# Reshaping a nanobody against the toxin RelE

A helix-borne phenylalanine sits amid nonpolar side chains in the site this nanobody faces, with charged residues nearby. The target is the addiction module toxin RelE from an unclassified Candidatus Omnitrophota bacterium.

Target sequence: MRYQLVFTSRAKKDLNRLPASLLDRFTKAFEQIARDPYCGKALKGELHNLFSYRMGDYRIIYQIEKNKVTVIVLKIGHRKDVYK

Starting nanobody: QVQLQESGGGLVQAGGSLRLSCAASGNTSIIINMGWYRQAPGKEREFVAAISISDTTKYADSVKGRFTISRDNAKNTVYLQMNSLKPEDTAVYYCASNLRRYWGQGTQVTVSS

Folding the sequences together gives this model.
């Protein structure tokens, strides 16, 4: 079963700022998340119900809508900045 | 897992226009950009135009002002409107997505003088 990815306005802006050299790696990450969104790390505290997929020093932050078979990509960024 | 299909190529006289289409199918929700490249015989494939997930566009200098890329989000389709065509625009035009990760089969554009 493959999940559909939906990107928020914030995530789209984040994608436009990413170095072009990383886009192939991000595409592989999106393929993996679509195939199994539970492969990411479940976050805790104020970020409970969110997941983080690690790609080097970058993180993809997303929410799983299991009943709609959809992943909402909320933010993408460097690990030191993305949780703010 | 993404398939791309180009259409709209053909033979046209210099100064004329053509509109290319590229329809995406398969796992289209992972597409974050789409674009066009071209390859003339004996030359390397070169960038022509791209459109991002936020509809930001980019063009090669050789086509800027003559070519326009656009997208129909409902159809997962991008278009390349090519105006003021020149013989040096003759090439096979390839649709690509996520920069160079997924490719179509190409469509021939021939511009005669």
């Amino acid at each position: 079963m493959r999940y559909q990815l939906v990107f928020t306005s914030r995530a789209k802006k984040d994608l436009n700022r990413l170095p072009a050299s990383l886009l192939d790696r991000f595409t592989k990450a999106f393929e993996q998340i679509a195939r199994d969104p539970y492969c990411g790390k479940a976050l805790k505290g104020e970020l409970h119900n969110l997941f983080s997929y690690r790609m080097g020093d970058y993180r993809i932050i997303y929410q799983i809508e299991k009943n709609k078979v959809t992943v909402i990509v909320l933010k993408i960024g460097h690990r030191k900045d993305v949780y703010k | 897992q993404v398939q791309l299909q180009e259409s709209g190529g053909g033979l046209v006289q210099a100064g004329g226009s053509l509109r290319l289409s590229c329809a995406a199918s398969g796992n289209t929700s992972i597409i974050i950009n789409m674009g066009w490249y071209r390859q003339a015989p004996g030359k390397e494939r070169e960038f022509v135009a791209a459109i991002s997930i936020s509809d930001t566009t980019k063009y090669a200098d050789s086509v800027k002002g003559r070519f326009t890329i656009s997208r129909d989000n409902a159809k997962n389709t991008v278009y390349l409107q090519m105006n003021s065509l020149k013989p040096e625009d003759t090439a096979v035009y390839y649709c690509a997505s996520n920069l160079r990760r997924y490719w179509g089969q190409g469509t021939q554009v021939t511009v005669s003088s």

All structures and outcomes here are computed, not measured. Numbering is sequential along each chain rather than by an antibody scheme. Each candidate modifies the working design, the best nanobody so far.

## Tyrosine in place of Asn27, arginine in place of Tyr102

Problem: The binder's Asn27, in CDR1, rests against target Arg2. Its Tyr102, in CDR3, touches target Thr27 and hydrogen-bonds to Glu31. Do these replacements tighten or loosen binding?

Solution: They loosen it sharply, by the prediction, leaving no reliable pose. Arginine could in principle pair with Glu31, but a charge match guarantees no fit.

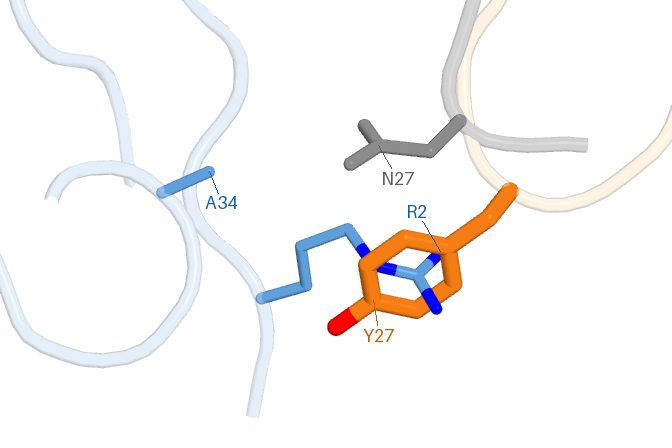
Tyrosine in place of Asn27, overlaid on the earlier pose near target Arg2 and Ala34, with old side chains gray, new orange and target residues blue. These views use one predicted model apiece and draw its polar contacts as dashes; the discussion ignores those that don't recur across predictions.

## Aspartate in place of Ser29, lysine in place of Ile32, alanine in place of Ser54

Problem: Ser29 lies against target Gln4 and Leu5, hydrogen-bonding to the Leu5 backbone. Ile32 touches target Leu15 and Phe30; Ser54 hydrogen-bonds to target Asn16. Should this candidate bind worse?

Solution: Yes, far worse in the prediction, with no settled placement. Burying lysine's charge among nonpolar residues may contribute.

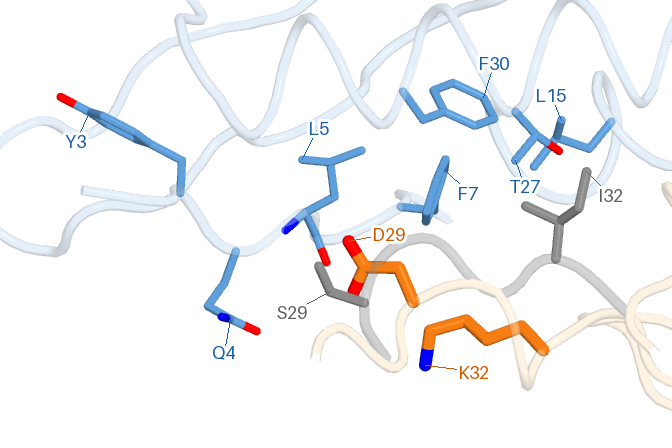
Lysine 32 and aspartate 29, overlaid on the earlier pose near target Leu5, Leu15 and Phe30.

## Phenylalanine in place of Ile53, valine in place of Ser54, aspartate in place of Asn98

Problem: Ile53, in CDR2, nestles against target Phe7, Lys12 and Leu15. Ser54 and Asn98 hydrogen-bond to target Asn16 and Thr27, respectively. Would you expect a looser hold?

Solution: Yes, the modelled hold is much looser and the pose uncertain. The ring may crowd its neighbours, and valine lacks serine's hydroxyl.

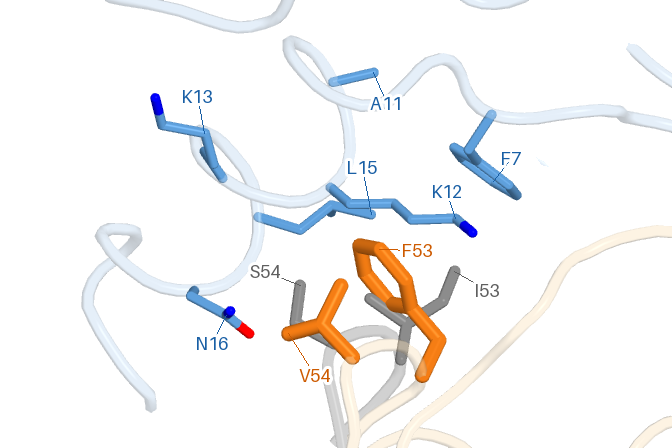
Phenylalanine 53 and valine 54, overlaid on the earlier pose near target Phe7, Lys12 and Asn16.

## Glycine in place of Ser52, threonine in place of both Asn98 and Leu99

Problem: Ser52 hydrogen-bonds to target Asn16, Asn98 to target Thr27, and Leu99 covers target Ala20 and Leu23. Do the replacements favour binding?

Solution: They strongly disfavour predicted binding, and no dependable pose emerges. Shorter side chains may fall short of these partners.

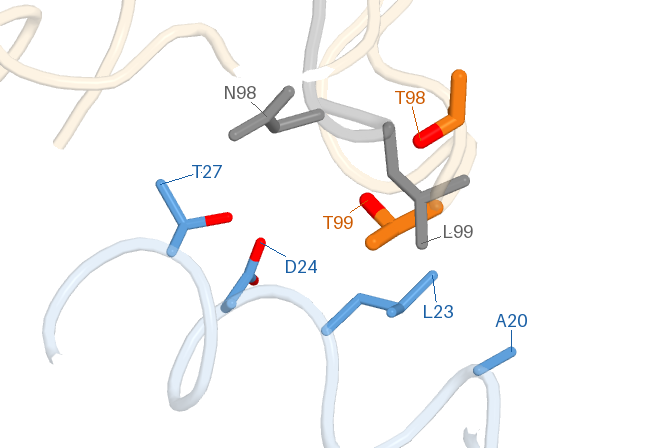
Threonines 98 and 99 near target Leu23 and Thr27.

## Isoleucine in place of Asn27, glutamine in place of Ser29, arginine in place of Ser52

Problem: Asn27 meets target Arg2, Ser29 the target's Leu5 strand, and Ser52 target Asn16. Is binding tightened or loosened?

Solution: Greatly loosened, the prediction suggests, with no clear docking. Long side chains may not fit where serines sat.

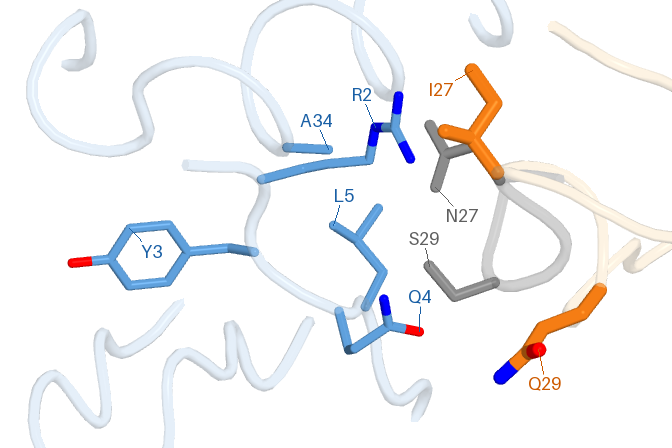
Glutamine 29 and isoleucine 27, overlaid on the earlier pose near target Arg2, Gln4 and Leu5.

## Aspartate in place of Asn33, phenylalanine in place of Tyr102

Problem: Asn33 only grazes target Leu23, while Tyr102 contacts target Thr27 and Glu31. Should this candidate bind worse?

Solution: No, predicted binding is about the same, and the working design stays. Asp33 finds no lasting partner. Phe102 still rests on target Thr27 but loses the Glu31 hydrogen bond, suggesting that the hydroxyl is dispensable here.

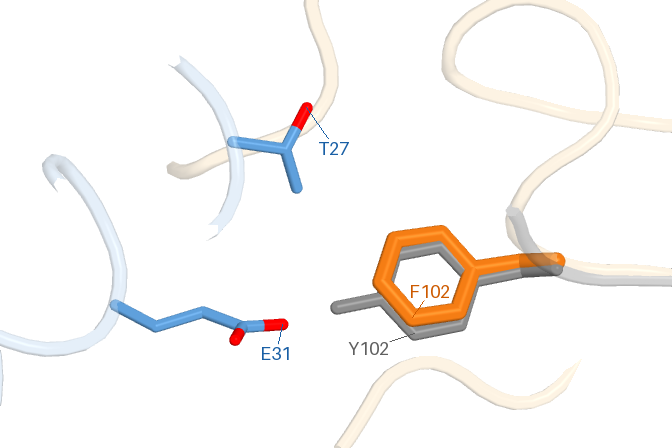
Phenylalanine in place of Tyr102 near target Thr27 and Glu31.

## Tyrosine in place of Ile53, histidine in place of Thr56

Problem: Ile53 sits against target Phe7, Lys12 and Leu15; Thr56 brushes target Asn16. Would you expect the hold to loosen?

Solution: Yes, the computed hold weakens greatly, without a credible pose. Position 53 may suit isoleucine's shape better than a ring, though histidine could share the blame.

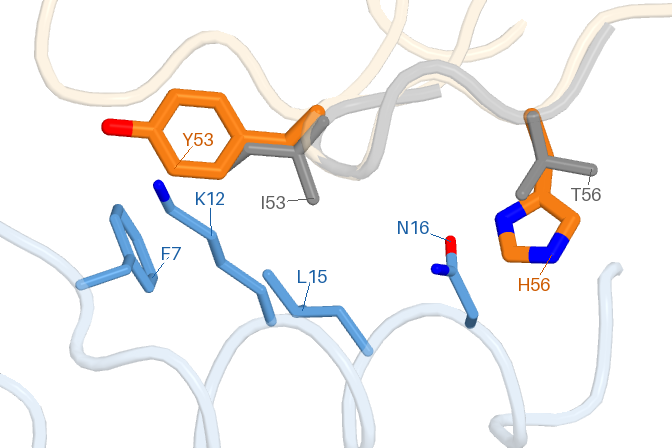
Tyrosine 53 and histidine 56 near target Phe7, Lys12, Leu15 and Asn16.

## Tryptophan in place of Ile30, serine in place of Thr56

Problem: The binder's Ile30 leans on the target's Phe30 and Glu31, while Thr56 is peripheral. Is binding favoured or disfavoured?

Solution: Heavily disfavoured in the prediction, with the placement unresolved. Tryptophan's bulk against the helix seems the likelier cause.

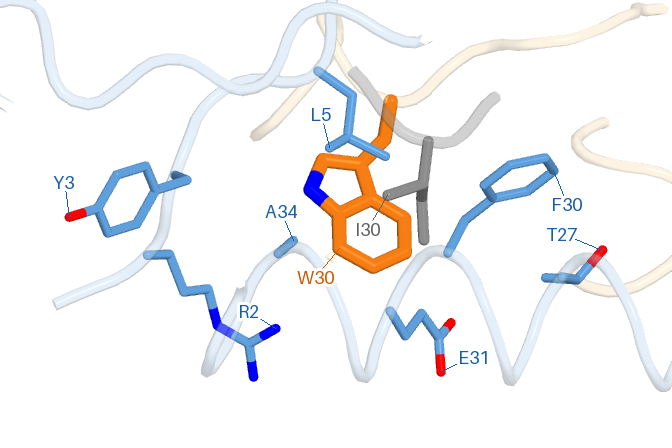
Tryptophan in place of Ile30 near target Phe30 and Glu31.

## Serine in place of Thr56, proline in place of Leu99, tyrosine in place of Arg101

Problem: Thr56 skims target Asn16, and Leu99 covers target Ala20 and Leu23. Arg101 forms salt bridges with target Asp24 and Glu31 and touches Thr27, but also presses against the target's positive Lys28. Is binding tightened or loosened?

Solution: Tightened, by the prediction, and this candidate becomes the working design. Tyr101 lies on target Asp24 and Thr27 and hydrogen-bonds to Glu31. Pro99 keeps target Leu23, and Ser56 makes no steady contact. Elsewhere, Ser52 loses its bond to target Asn16, and Ile53 its contact with target Leu15. Relieving charge repulsion and stiffening the loop with proline may outweigh the lost salt bridges, but neither is tested alone.

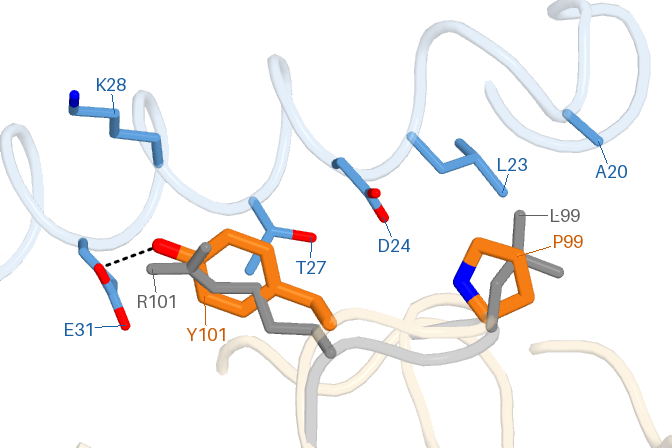
Tyrosine 101 and proline 99 near target Leu23, Asp24, Thr27, Lys28 and Glu31.

## Threonine in place of Ile32, alanine in place of Asn33

Problem: Ile32 now reaches target Phe7, Leu15, Leu23 and Phe30, while Asn33 grazes Leu23. Should this candidate bind worse?

Solution: No, it is predicted to bind better, and both replacements carry forward. Thr32 retains only target Leu15 and Phe30; Ala33 has no steady partner. The contacts do not explain the gain, though smaller side chains might let the loop settle.

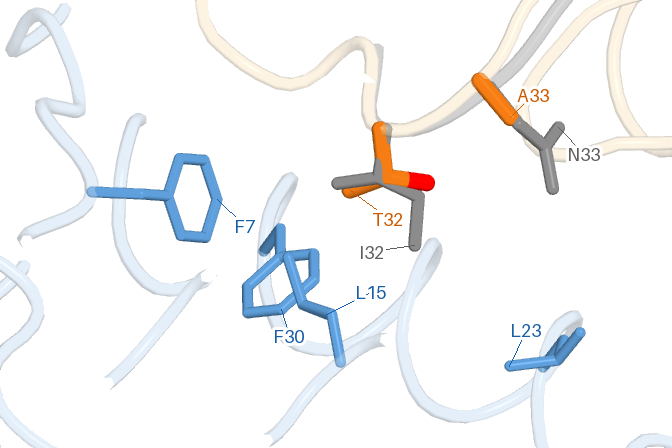
Threonine 32 and alanine 33 near target Phe7, Leu15, Leu23 and Phe30.

## Asparagine in place of Thr32, arginine in place of Tyr102

Problem: Thr32 touches target Leu15 and Phe30; Tyr102 meets target Thr27 and Glu31. Would you expect a looser hold?

Solution: Yes, far looser as modelled, with no trustworthy pose. Asparagine lacks the branched shape shared by threonine and isoleucine, and arginine gives up the ring. Either could matter.

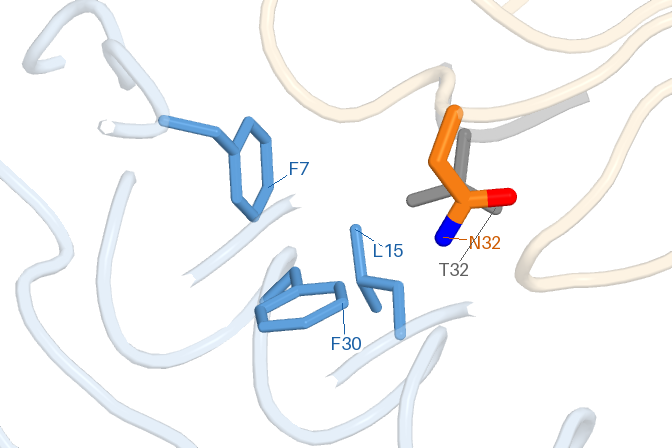
Asparagine in place of Thr32, overlaid on the earlier pose near target Phe7, Leu15 and Phe30.

## Tyrosine in place of Asn27, tryptophan in place of Thr32

Problem: Asn27 rests on target Arg2, and Thr32 on target Leu15 and Phe30. Do these rings favour binding?

Solution: No, predicted binding falls steeply and the pose becomes doubtful. Tryptophan may overfill the space at 32, although Tyr27 also appears in an earlier poor candidate.

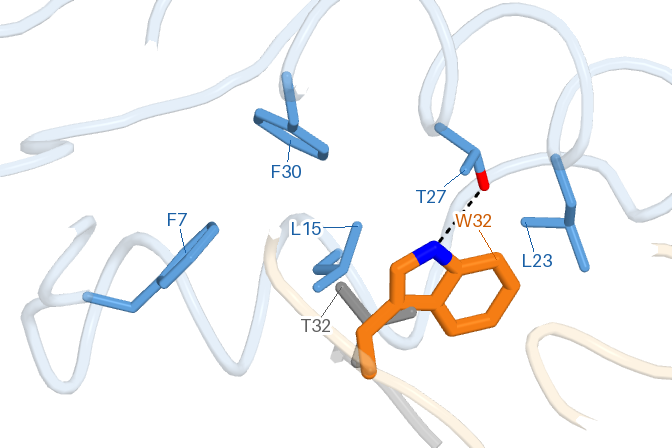
Tryptophan in place of Thr32 near target Leu15, Leu23 and Phe30.

## Leucine in place of Ile53, tyrosine in place of Asn98

Problem: Ile53 contacts target Phe7, Lys12 and, once again, Leu15. Asn98 hydrogen-bonds to target Thr27. Is binding tightened or loosened?

Solution: Much loosened in the prediction, with no firm placement. Leucine branches differently, and tyrosine probably cannot reproduce asparagine's bond.

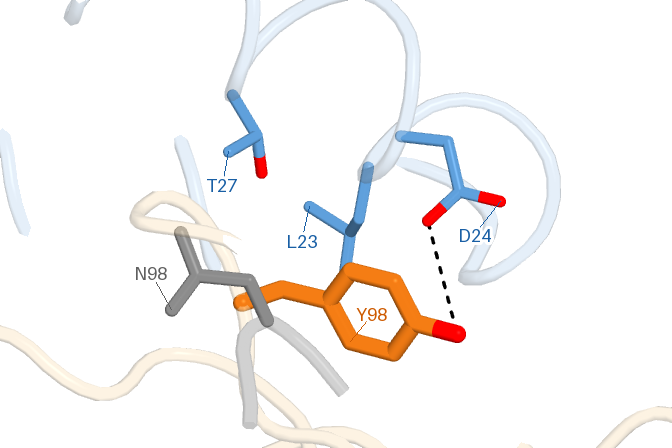
Tyrosine in place of Asn98 near target Leu23, Asp24 and Thr27.

## Alanine in place of Ser29, asparagine in place of Ser52

Problem: Ser29 hydrogen-bonds to the target's Leu5 backbone; Ser52 now only brushes target Asn16. Should this candidate bind worse?

Solution: Yes, predicted binding is far worse, and no convincing pose remains. Serine's particular fit against the strand may matter, or asparagine may disturb CDR2.

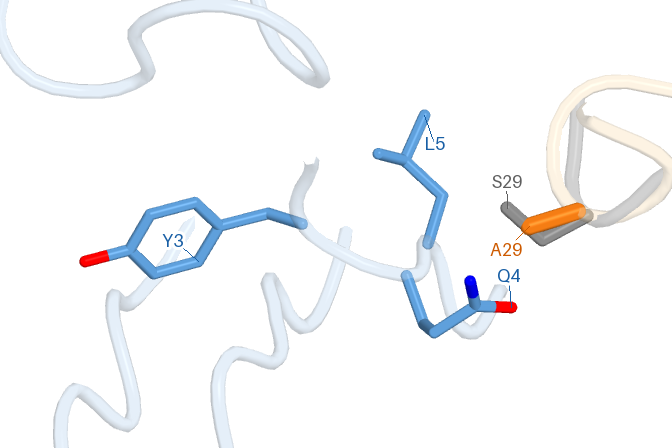
Alanine in place of Ser29, overlaid on the earlier pose near target Tyr3, Gln4 and Leu5.

## Aspartate in place of Ile53, tryptophan in place of Tyr101

Problem: Ile53 sits by target Phe7, Lys12 and Leu15. Tyr101 now spans target Asp24, Thr27 and Lys28. Would you expect the hold to loosen?

Solution: Yes, the predicted hold drops sharply, leaving the pose undetermined. Despite nearby Lys12, aspartate probably suits this largely nonpolar spot poorly; tryptophan's share is unknown.

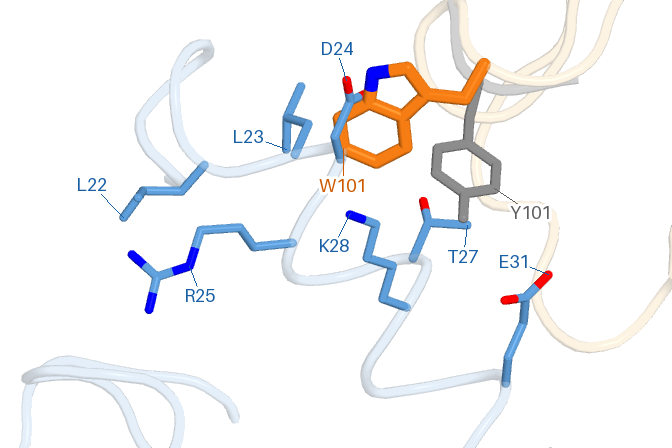
Tryptophan in place of Tyr101, overlaid on the earlier pose near target Asp24, Thr27 and Lys28.

## Tryptophan in place of Asn27, threonine in place of Ser29, tyrosine in place of Pro99

Problem: Asn27 touches target Arg2, Ser29 target Gln4 and Leu5, and Pro99 target Leu23. Is binding favoured or disfavoured?

Solution: Strongly disfavoured, as computed, with no reliable docking. Every replacement adds bulk, so crowding is plausible.

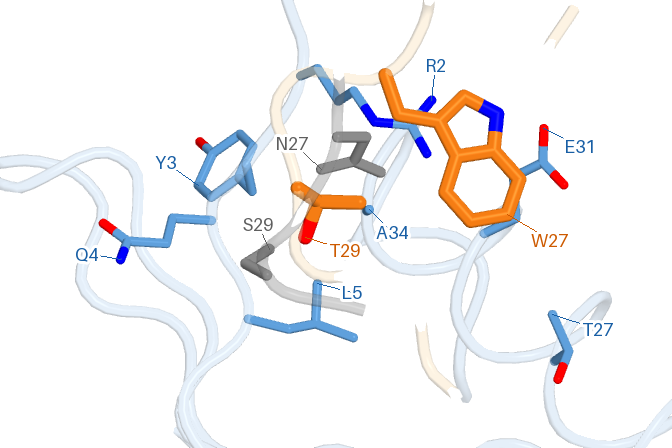
Tryptophan 27 and threonine 29 near target Arg2, Gln4 and Leu5.

## What the target wants

The best design carries Thr32, Ala33, Ser56, Pro99 and Tyr101. It is predicted to bind far better than the starting nanobody, with a confidently modelled interface.

Final nanobody: QVQLQESGGGLVQAGGSLRLSCAASGNTSIITAMGWYRQAPGKEREFVAAISISDSTKYADSVKGRFTISRDNAKNTVYLQMNSLKPEDTAVYYCASNPRYYWGQGTQVTVSS

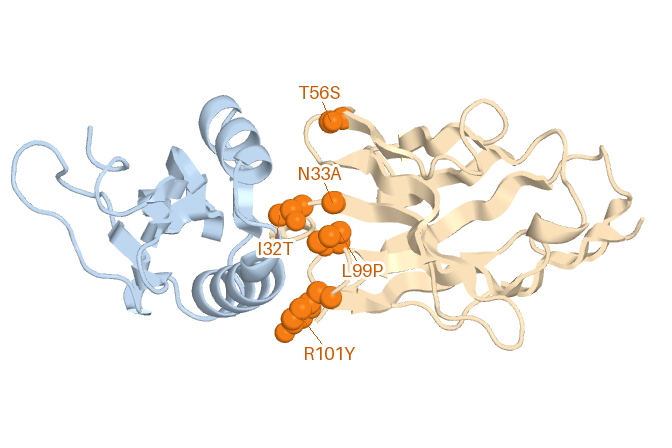
The final complex, with the target pale blue, the binder pale orange and side chains that differ from the start as orange spheres.

The predictions favour compact, branched side chains on the target's nonpolar patch: binder Ile30 and Thr32 against Phe30, and Ile53 against Phe7 and Leu15. Small polar residues supply hydrogen bonds, with Ser29 reaching the target's Leu5 backbone, Ser54 its Asn16 and Asn98 its Thr27. Asn27 stays beside target Arg2.

In CDR3, they favour Pro99 on target Leu23, neutral Tyr101 across target Asp24, Thr27 and Lys28, and tyrosine or perhaps phenylalanine at 102.

Avoid large rings at binder positions 27, 30, 32 and 53, charges at 32 and 53, arginine at 102, and replacing Ser29 or Asn98. Because these replacements always come in combinations, each warning is an inference.